# Reading a minibinder interface on an archaeal CopG domain protein

Target, a ribbon-helix-helix CopG domain-containing protein from Archaea: MGTKSKTVHLPEELLKVVERKVRTEKINESAAIRHLLSLGAEDYAIELFKNGKITLNEAAELAGKSLREMIDSLHEHGVRGNLRMDQQKKALKFVREKTNQS

Starting minibinder, 93 residues: MSEEERKRKIKEKLEEAEVLKEQLEIVKKVVKEKEMKEYVEEGLEIIEEVENTDDVEEKAKILYKAQILLNESIGISDLNNPEAFAKFVAKRL

Computed backbone of the complex, before any changes:
């Protein structure tokens, strides 16, 4: 229901990162590890979404974010929109003609 | 940016919003999947926000968000693929 304990062995380079975070932010080791894992989870969710492996909702769940927060995160990480309105208008006209067919 | 250029860009963004809104309304009529319906409804809600700002860059960000949701509602990653939209709608008629 709440949190569960897990035991892991961390390499020295990761322990140094954790130690720096503890010292710099004045937080305990467990909080530092959780925050670093959360950042990694967000990056991982973005990677999976960009590669078409998961849906937007699944990415939001993995990152621990609302749908709107996840879209903001995608924007911040350079997932671009490339709107070409002339193409979008052509597609819309095509659909209108088929939908209203005569 | 000159004031005339800013006004022109605002008009362009409002036109883009109308196109996206119409596409979302069309998808809303044909989509049946609960998750895709969620994307469409969020996209329609977001696109209405384009009127809430006079800033060109903020309007562009709103359009970006709506486009992401439109593409997710039809199951594609290509944001400017007119064939994909037309194929999605035609398949579900």
């Amino acid at each position: 229901m709440g949190t569960k304990s897990k035991t892991v062995h961390l390499p020295e380079e990761l322990l140094k990162v954790v130690e720096r975070k503890v010292r710099t932010e004045k937080i305990n080791e467990s909080a530092a590890i959780r925050h670093l894992l959360s950042l990694g989870a967000e990056d991982y969710a973005i990677e999976l979404f960009k590669n078409g492996k998961i849906t937007l909702n699944e990415a939001a769940e993995l990152a621990g974010k609302s749908l709107r927060e996840m879209i903001d995160s995608l924007h911040e990480h350079g997932v671009r929109g490339n709107l070409r309105m002339d193409q979008q208008k052509k597609a819309l006209k095509f659909v209108r003609e088929k939908t209203n067919q005569s | 940016m000159s004031e005339e250029e800013r006004k022109r860009k605002i008009k362009e963004k409002l036109e883009e919003a109308e196109v996206l809104k119409e596409q979302l309304e069309i998808v809303k009529k044909v989509v049946k999947e609960k998750e895709m319906k969620e994307y469409v409804e969020e996209g329609l809600e977001i696109i209405e926000e384009v009127e809430n700002t006079d800033d060109v860059e903020e309007k562009a960000k709103i359009l970006y968000k709506a486009q992401i949701l439109l593409n997710e509602s039809i199951g594609i990653s290509d944001l400017n693929n007119p064939e994909a939209f037309a194929k999605f709608v035609a398949k579900r008629l």

The site includes a greasy patch around target L56, L67 and I71, flanked by charged R68 and D72. It continues along the target's V79–L83 loop to a helix bearing Q88, L92, F94 and V95.

All structures and binding effects here are computed, and none is measured. Each candidate mutates the binder and is compared with the working design, the best so far.

## K65P+E72S

What happens when helix 3 gives up two long, charged side chains?

Prediction: Affinity rises sharply, and this becomes the working design. P65 still touches target I71 but loses lysine's salt bridge to D72. S72 stays against target L56, giving up a backbone hydrogen bond there and contact with F49. Binder S77 now packs against target F49 and hydrogen-bonds to its backbone. Removing a bulky acid may let the loop settle there, though neither mutation is tested alone.

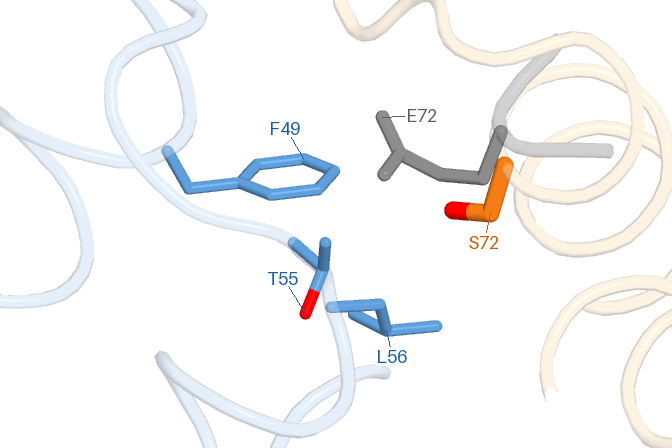
E72S near target F49, T55 and L56, with the old side chain gray, the new one orange and target residues blue. The close-ups each come from a single predicted structure, whose polar contacts are dashed; the description keeps to bonds found in a majority of the models.

## Q67E+A90M

How do an acid in helix 3 and a methionine in helix 4 fare?

Prediction: Binding is essentially unchanged, so the working design stays. Q67 touches target G81, while E67 also reaches L83 and hydrogen-bonds to the N82 and L83 backbone. Unlike alanine, M90 reaches target F94 and K98. Binder A86 and L93 lose their hold on those same residues, perhaps offsetting the gains.

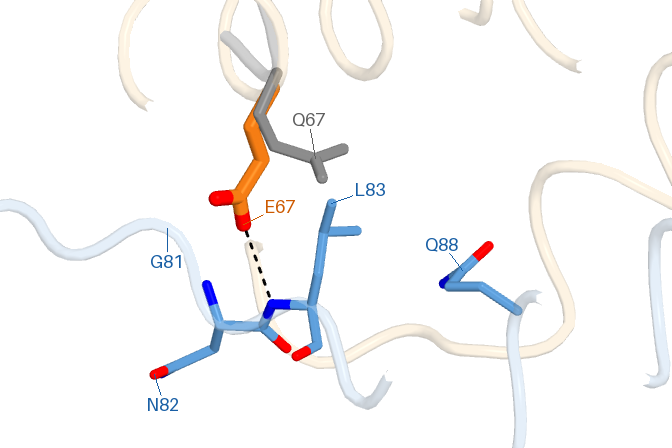
Q67E beside target G81, N82, L83 and Q88.

## Q23H+P65R+Q67E

What if that acid comes with histidine in helix 1 and arginine in helix 3?

Prediction: The candidate ranks about level and is set aside. H23 turns glancing contacts with target Q88 and L92 into packing, and hydrogen-bonds to Q88. R65 pairs with target D72, and E67 again bonds to the target loop. However, binder S77 leaves target F49 and binder Y39 loses a bond to target N57, suggesting a trade.

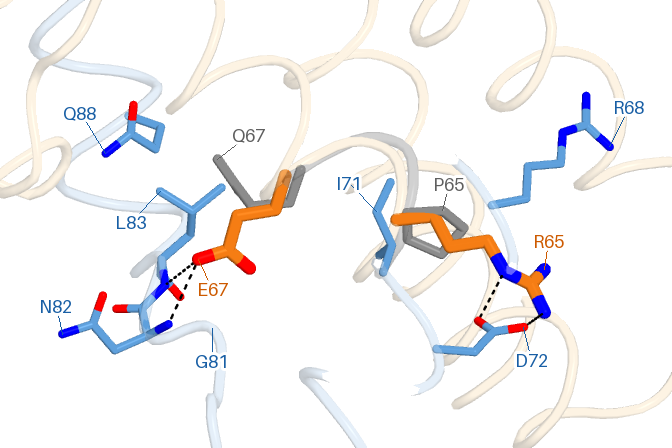
Q67E and P65R with target R68, I71, D72, G81, N82, L83 and Q88.

## N52K+P65R

What does the arginine do alongside a lysine in helix 2?

Prediction: This is expected to be a stronger binder, and both mutations carry forward. R65 keeps proline's contact with target I71 and adds a salt bridge to D72, despite lying against the similarly charged R68. Arginine also suits a helix better than proline. Binder E49 pairs with target R68, while position 52 has no lasting target contact before or after. R65 is the plausible contributor, but K52 could act indirectly.

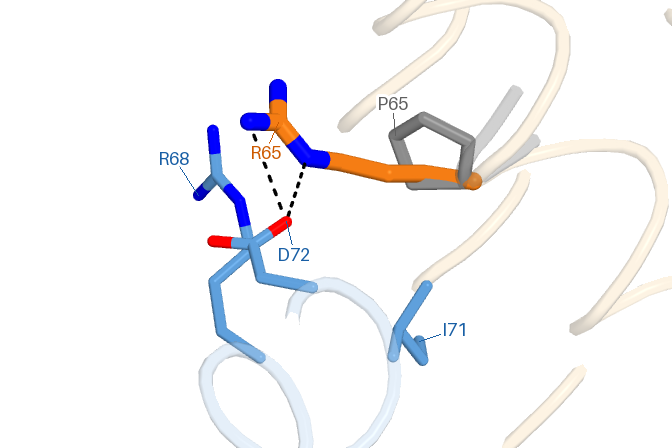
P65R among target R68, I71 and D72.

## K9L+E48A+L79E

What follows from removing two outlying charges and adding one to the binder's loop?

Prediction: The candidate ranks worse and is dropped. Positions 9 and 48 stay off the interface. L79 lies across target V79, R80 and G81, whereas E79 forms a salt bridge with R80 but lets go of V79. Binder N80 also loses its bond to the target N82 backbone. An exposed charge pair may be poor compensation for nonpolar packing.

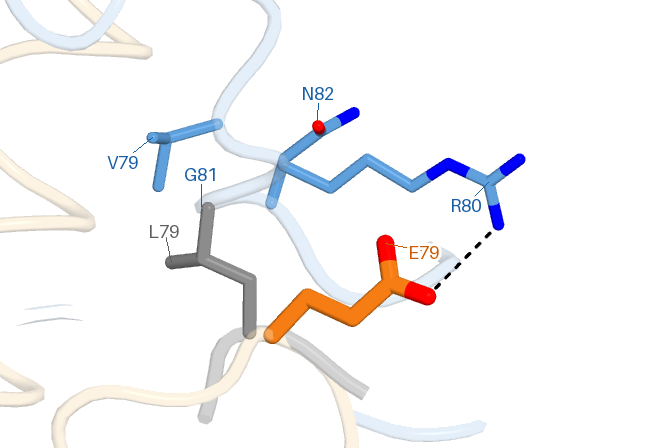
L79E next to target V79, R80, G81 and N82.

## E35W+N81S

How does the site respond to tryptophan in helix 2 and serine in the loop?

Prediction: Affinity falls steeply, leaving the working design in place. E35 hydrogen-bonds to target T55 and N57, but W35 finds no stable contact. S81 loses only asparagine's faint touch on target L83. The likelier cost is at 35, where a bulky ring cannot accept hydrogen bonds as a carboxylate does.

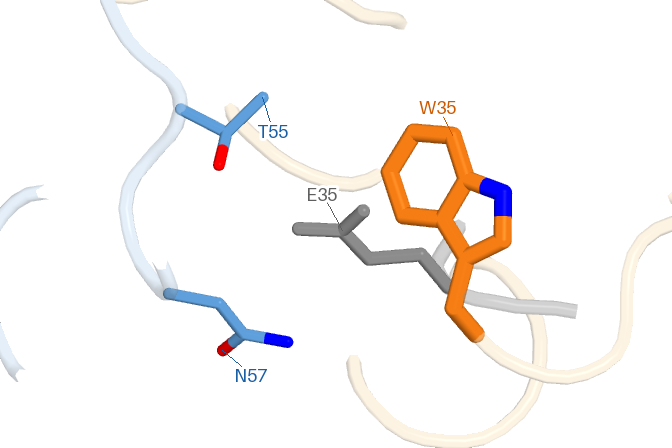
E35W near target T55 and N57.

## L20Y+Y64F+R65N

What comes of adding a ring in helix 1, while helix 3 sheds a hydroxyl and a charge?

Prediction: These mutations greatly weaken binding and are not kept. Y20, like leucine, only grazes target Q88. F64 retains most of tyrosine's packing but loses target I71 and, lacking the hydroxyl, the hydrogen bonds to the H75 and V79 backbone. N65 reduces the salt bridge with target D72 to a hydrogen bond. Either helix 3 mutation could be costly.

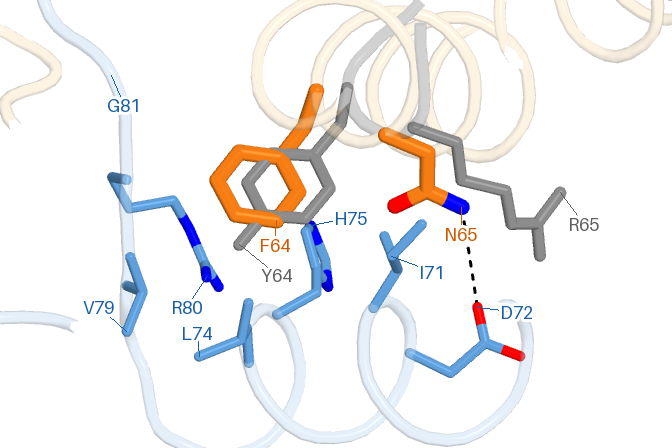
Y64F and R65N with target I71, D72, L74, H75, V79, R80 and G81.

## E35D+P82G

What if the helix 2 acid is shortened and a loop proline becomes glycine?

Prediction: A much weaker binder is expected, so the working design stands. D35 keeps the charge but seems too short to hydrogen-bond with target T55 and N57. P82 rests on target L83 and Q87, while G82 merely brushes Q87, Q88 and A91. Glycine may also loosen the loop, as binder N80 loses its bond to target N82.

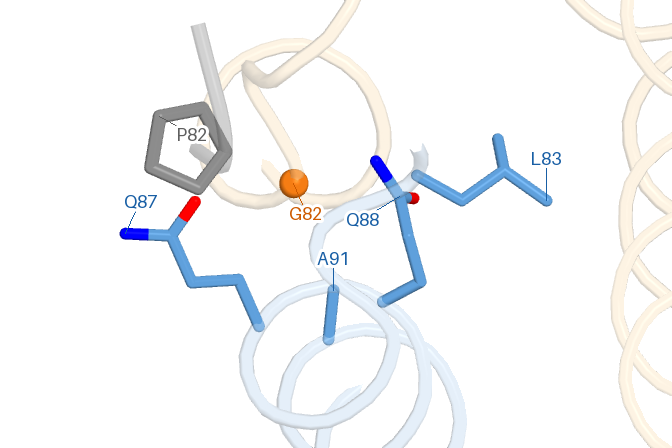
P82G beside target L83, Q87, Q88 and A91.

## L20F+E38Q+A90M

How does methionine 90 fare with phenylalanine in helix 1 and an amide in helix 2?

Prediction: The trio improves binding and becomes the working design. F20 packs against target Q88, which leucine hardly reaches. Q38, like glutamate, only skims target N57. A90 here touches target K98, and M90 extends that contact to F94 and V95. Better nonpolar coverage is a reasonable explanation, although A90M brought no net gain when paired with Q67E.

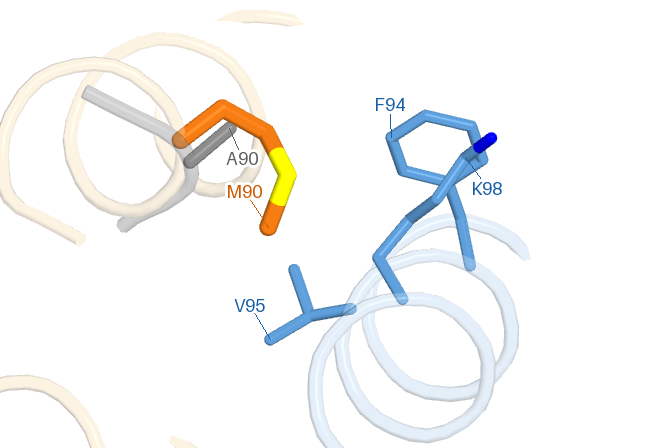
A90M with target F94, V95 and K98.

## I46V+E48K+Q67E

What do a smaller side chain and a charge reversal in helix 2 do alongside E67?

Prediction: Affinity falls, and none of the three is retained. V46 largely loses isoleucine's packing on target R68, and position 48 remains out of contact. E67 settles on target L83, which glutamine now only grazes. Binder I68, P82 and A86 lose contact with target L74, L83 and F94 respectively, hinting at a looser overall fit.

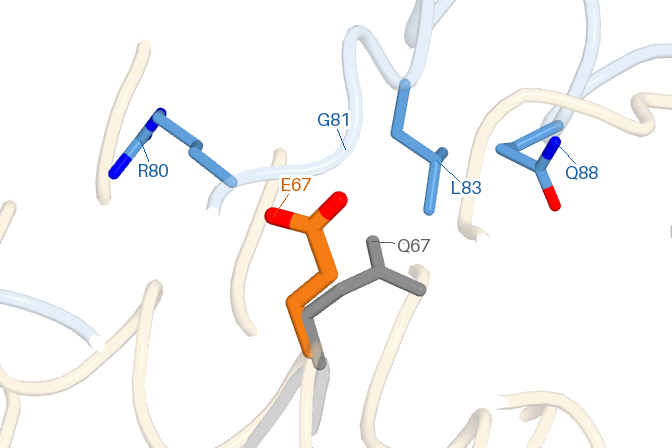
Q67E near target R80, G81, L83 and Q88.

## Q67E+N71E

How are two acids on neighboring turns of helix 3 received?

Prediction: The pair impairs binding and is discarded. E67 packs on target G81 and L83 and bonds to the N82 backbone. N71 has no regular partner, and E71 only just reaches target L83. Binder I68 loses target L74, and binder S77 loses target F49. The new loop contacts may pull the binder away from these hydrophobic residues.

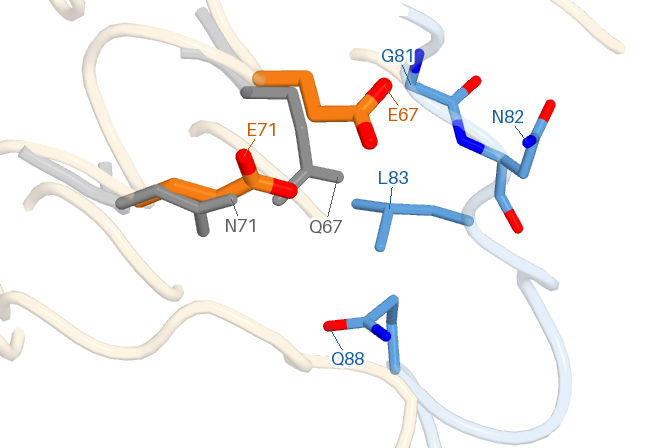
Q67E and N71E with target G81, N82, L83 and Q88.

## I46V+Q67E+N71E

What happens when valine in helix 2 joins those two acids?

Prediction: This ranks far worse than the working design, which is retained. E67 bonds to the backbone of target N82 and L83, E71 grazes L83, and the same contacts with target L74 and F49 disappear. V46 again scarcely touches target R68. Only I46V separates this candidate from the previous one, so isoleucine's extra carbon appears to matter in this setting.

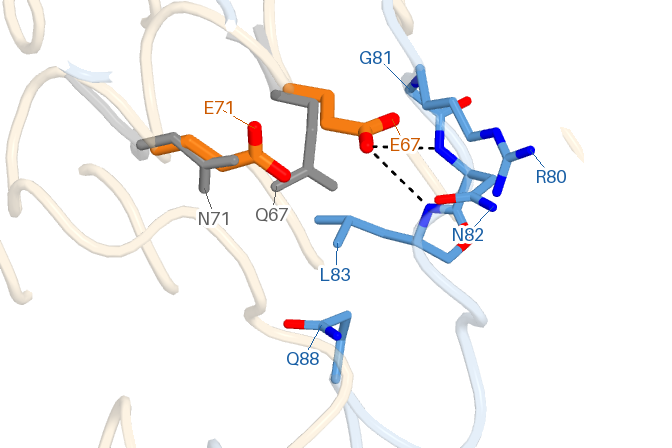
Q67E and N71E alongside target R80, G81, N82, L83 and Q88.

## E49M+N80S+V89M

What is the effect of methionines in helices 2 and 4, with serine in the loop?

Prediction: Affinity drops substantially, and the candidate goes no further. M49 cannot replace glutamate's salt bridge with target R68. S80 loses asparagine's hydrogen bond to the target N82 backbone, presumably for lack of reach. M89 covers target V95 as valine does, but binder I26 loses its contact there. Any of these losses may contribute.

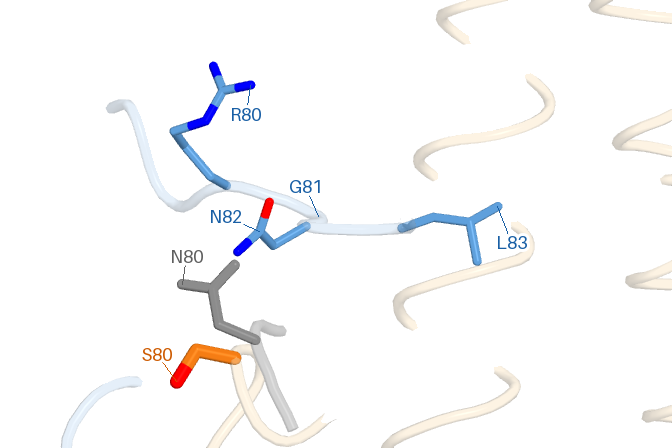
N80S beside target R80, G81, N82 and L83.

## Q23H+N71E

How does histidine in helix 1 combine with glutamate at 71?

Prediction: A weaker binder is expected, and neither mutation carries forward. H23 again packs on target Q88 and L92 and hydrogen-bonds to Q88. E71 now reaches target G81 and bonds to the N82 and L83 backbone. Yet binder I68 and S77 once more release target L74 and F49, which may outweigh the additions.

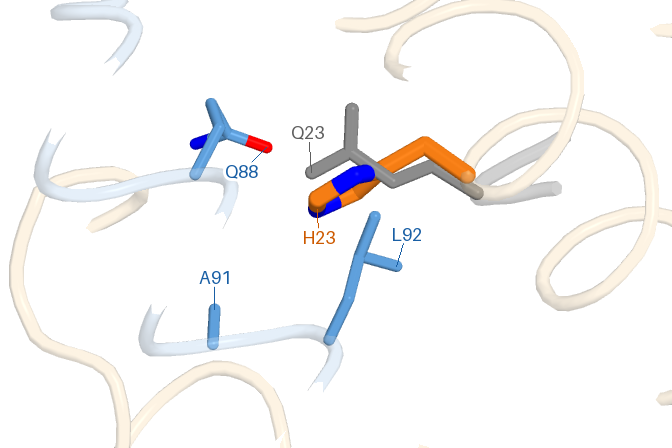
Q23H with target Q88, A91 and L92.

## I46M+E49K

What if helix 2 presents methionine and lysine to target R68?

Prediction: The mutations weaken binding considerably, so the working design is unchanged. M46 makes only slight contact with target R68, where isoleucine packs. K49 replaces a salt bridge with a nearby like charge. Repulsion may add to the cost, but the neutral M49 candidate also fared badly, pointing to the lost pairing.

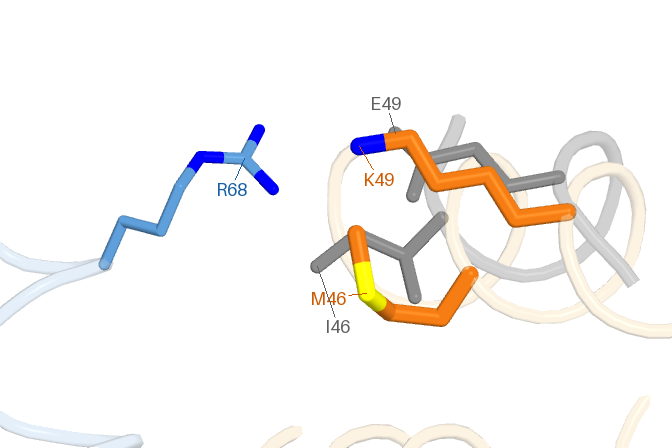
E49K and I46M near target R68.

## E15N+Q67L

What results from asparagine in helix 1 and leucine in helix 3?

Prediction: The candidate ranks much worse and is left behind. E15 lightly touches target M85 and K89, and N15 keeps only the faint K89 contact. L67 packs on target L83, while binder P82 loses that contact. These modest shifts do not explain so large a drop.

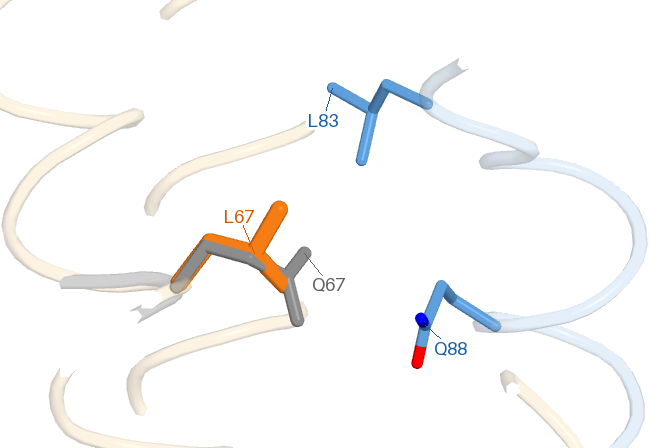
Q67L beside target L83 and Q88.

## What this target wants from a binder

The best design overall carries L20F+E38Q+N52K+K65R+E72S+A90M. It is predicted to bind far more strongly than the start, and its interface is modelled with confidence.

Final sequence: MSEEERKRKIKEKLEEAEVFKEQLEIVKKVVKEKEMKQYVEEGLEIIEEVEKTDDVEEKAKILYRAQILLNSSIGISDLNNPEAFAKFVMKRL

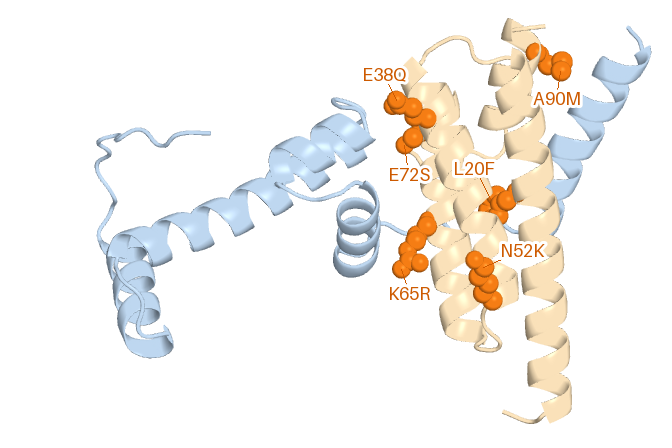
The final complex, with the target pale blue, the binder pale orange and side chains that differ from the start as orange spheres.

Most mutations are tested in groups, so preferences at single positions are inferences. The predictions favor polar side chains with the right reach and charge: binder E35 for target T55 and N57, E49 for target R68, and R65 for target D72. They also favor bonds to the target's backbone from binder Y64, with its hydroxyl, and from N80.

Packing supplies much of the rest, with binder Y39 and I68 on target L56, I46 on target R68, and L79 and P82 along the target's loop and adjoining helix. A small serine at binder 72 accompanies S77's contact with target F49. Binder F20 covers target Q88, while F85, V89 and M90 offer hydrophobic side chains to target V95 and its neighbors.

The predictions argue against shortening or enlarging binder E35, removing the acid at 49, trimming I46, charging L79 or putting glycine at 82. Glutamate at binder 67 or 71 never appears in an improved candidate, even when it adds hydrogen bonds. New contacts seem worthwhile only when the existing fit survives them.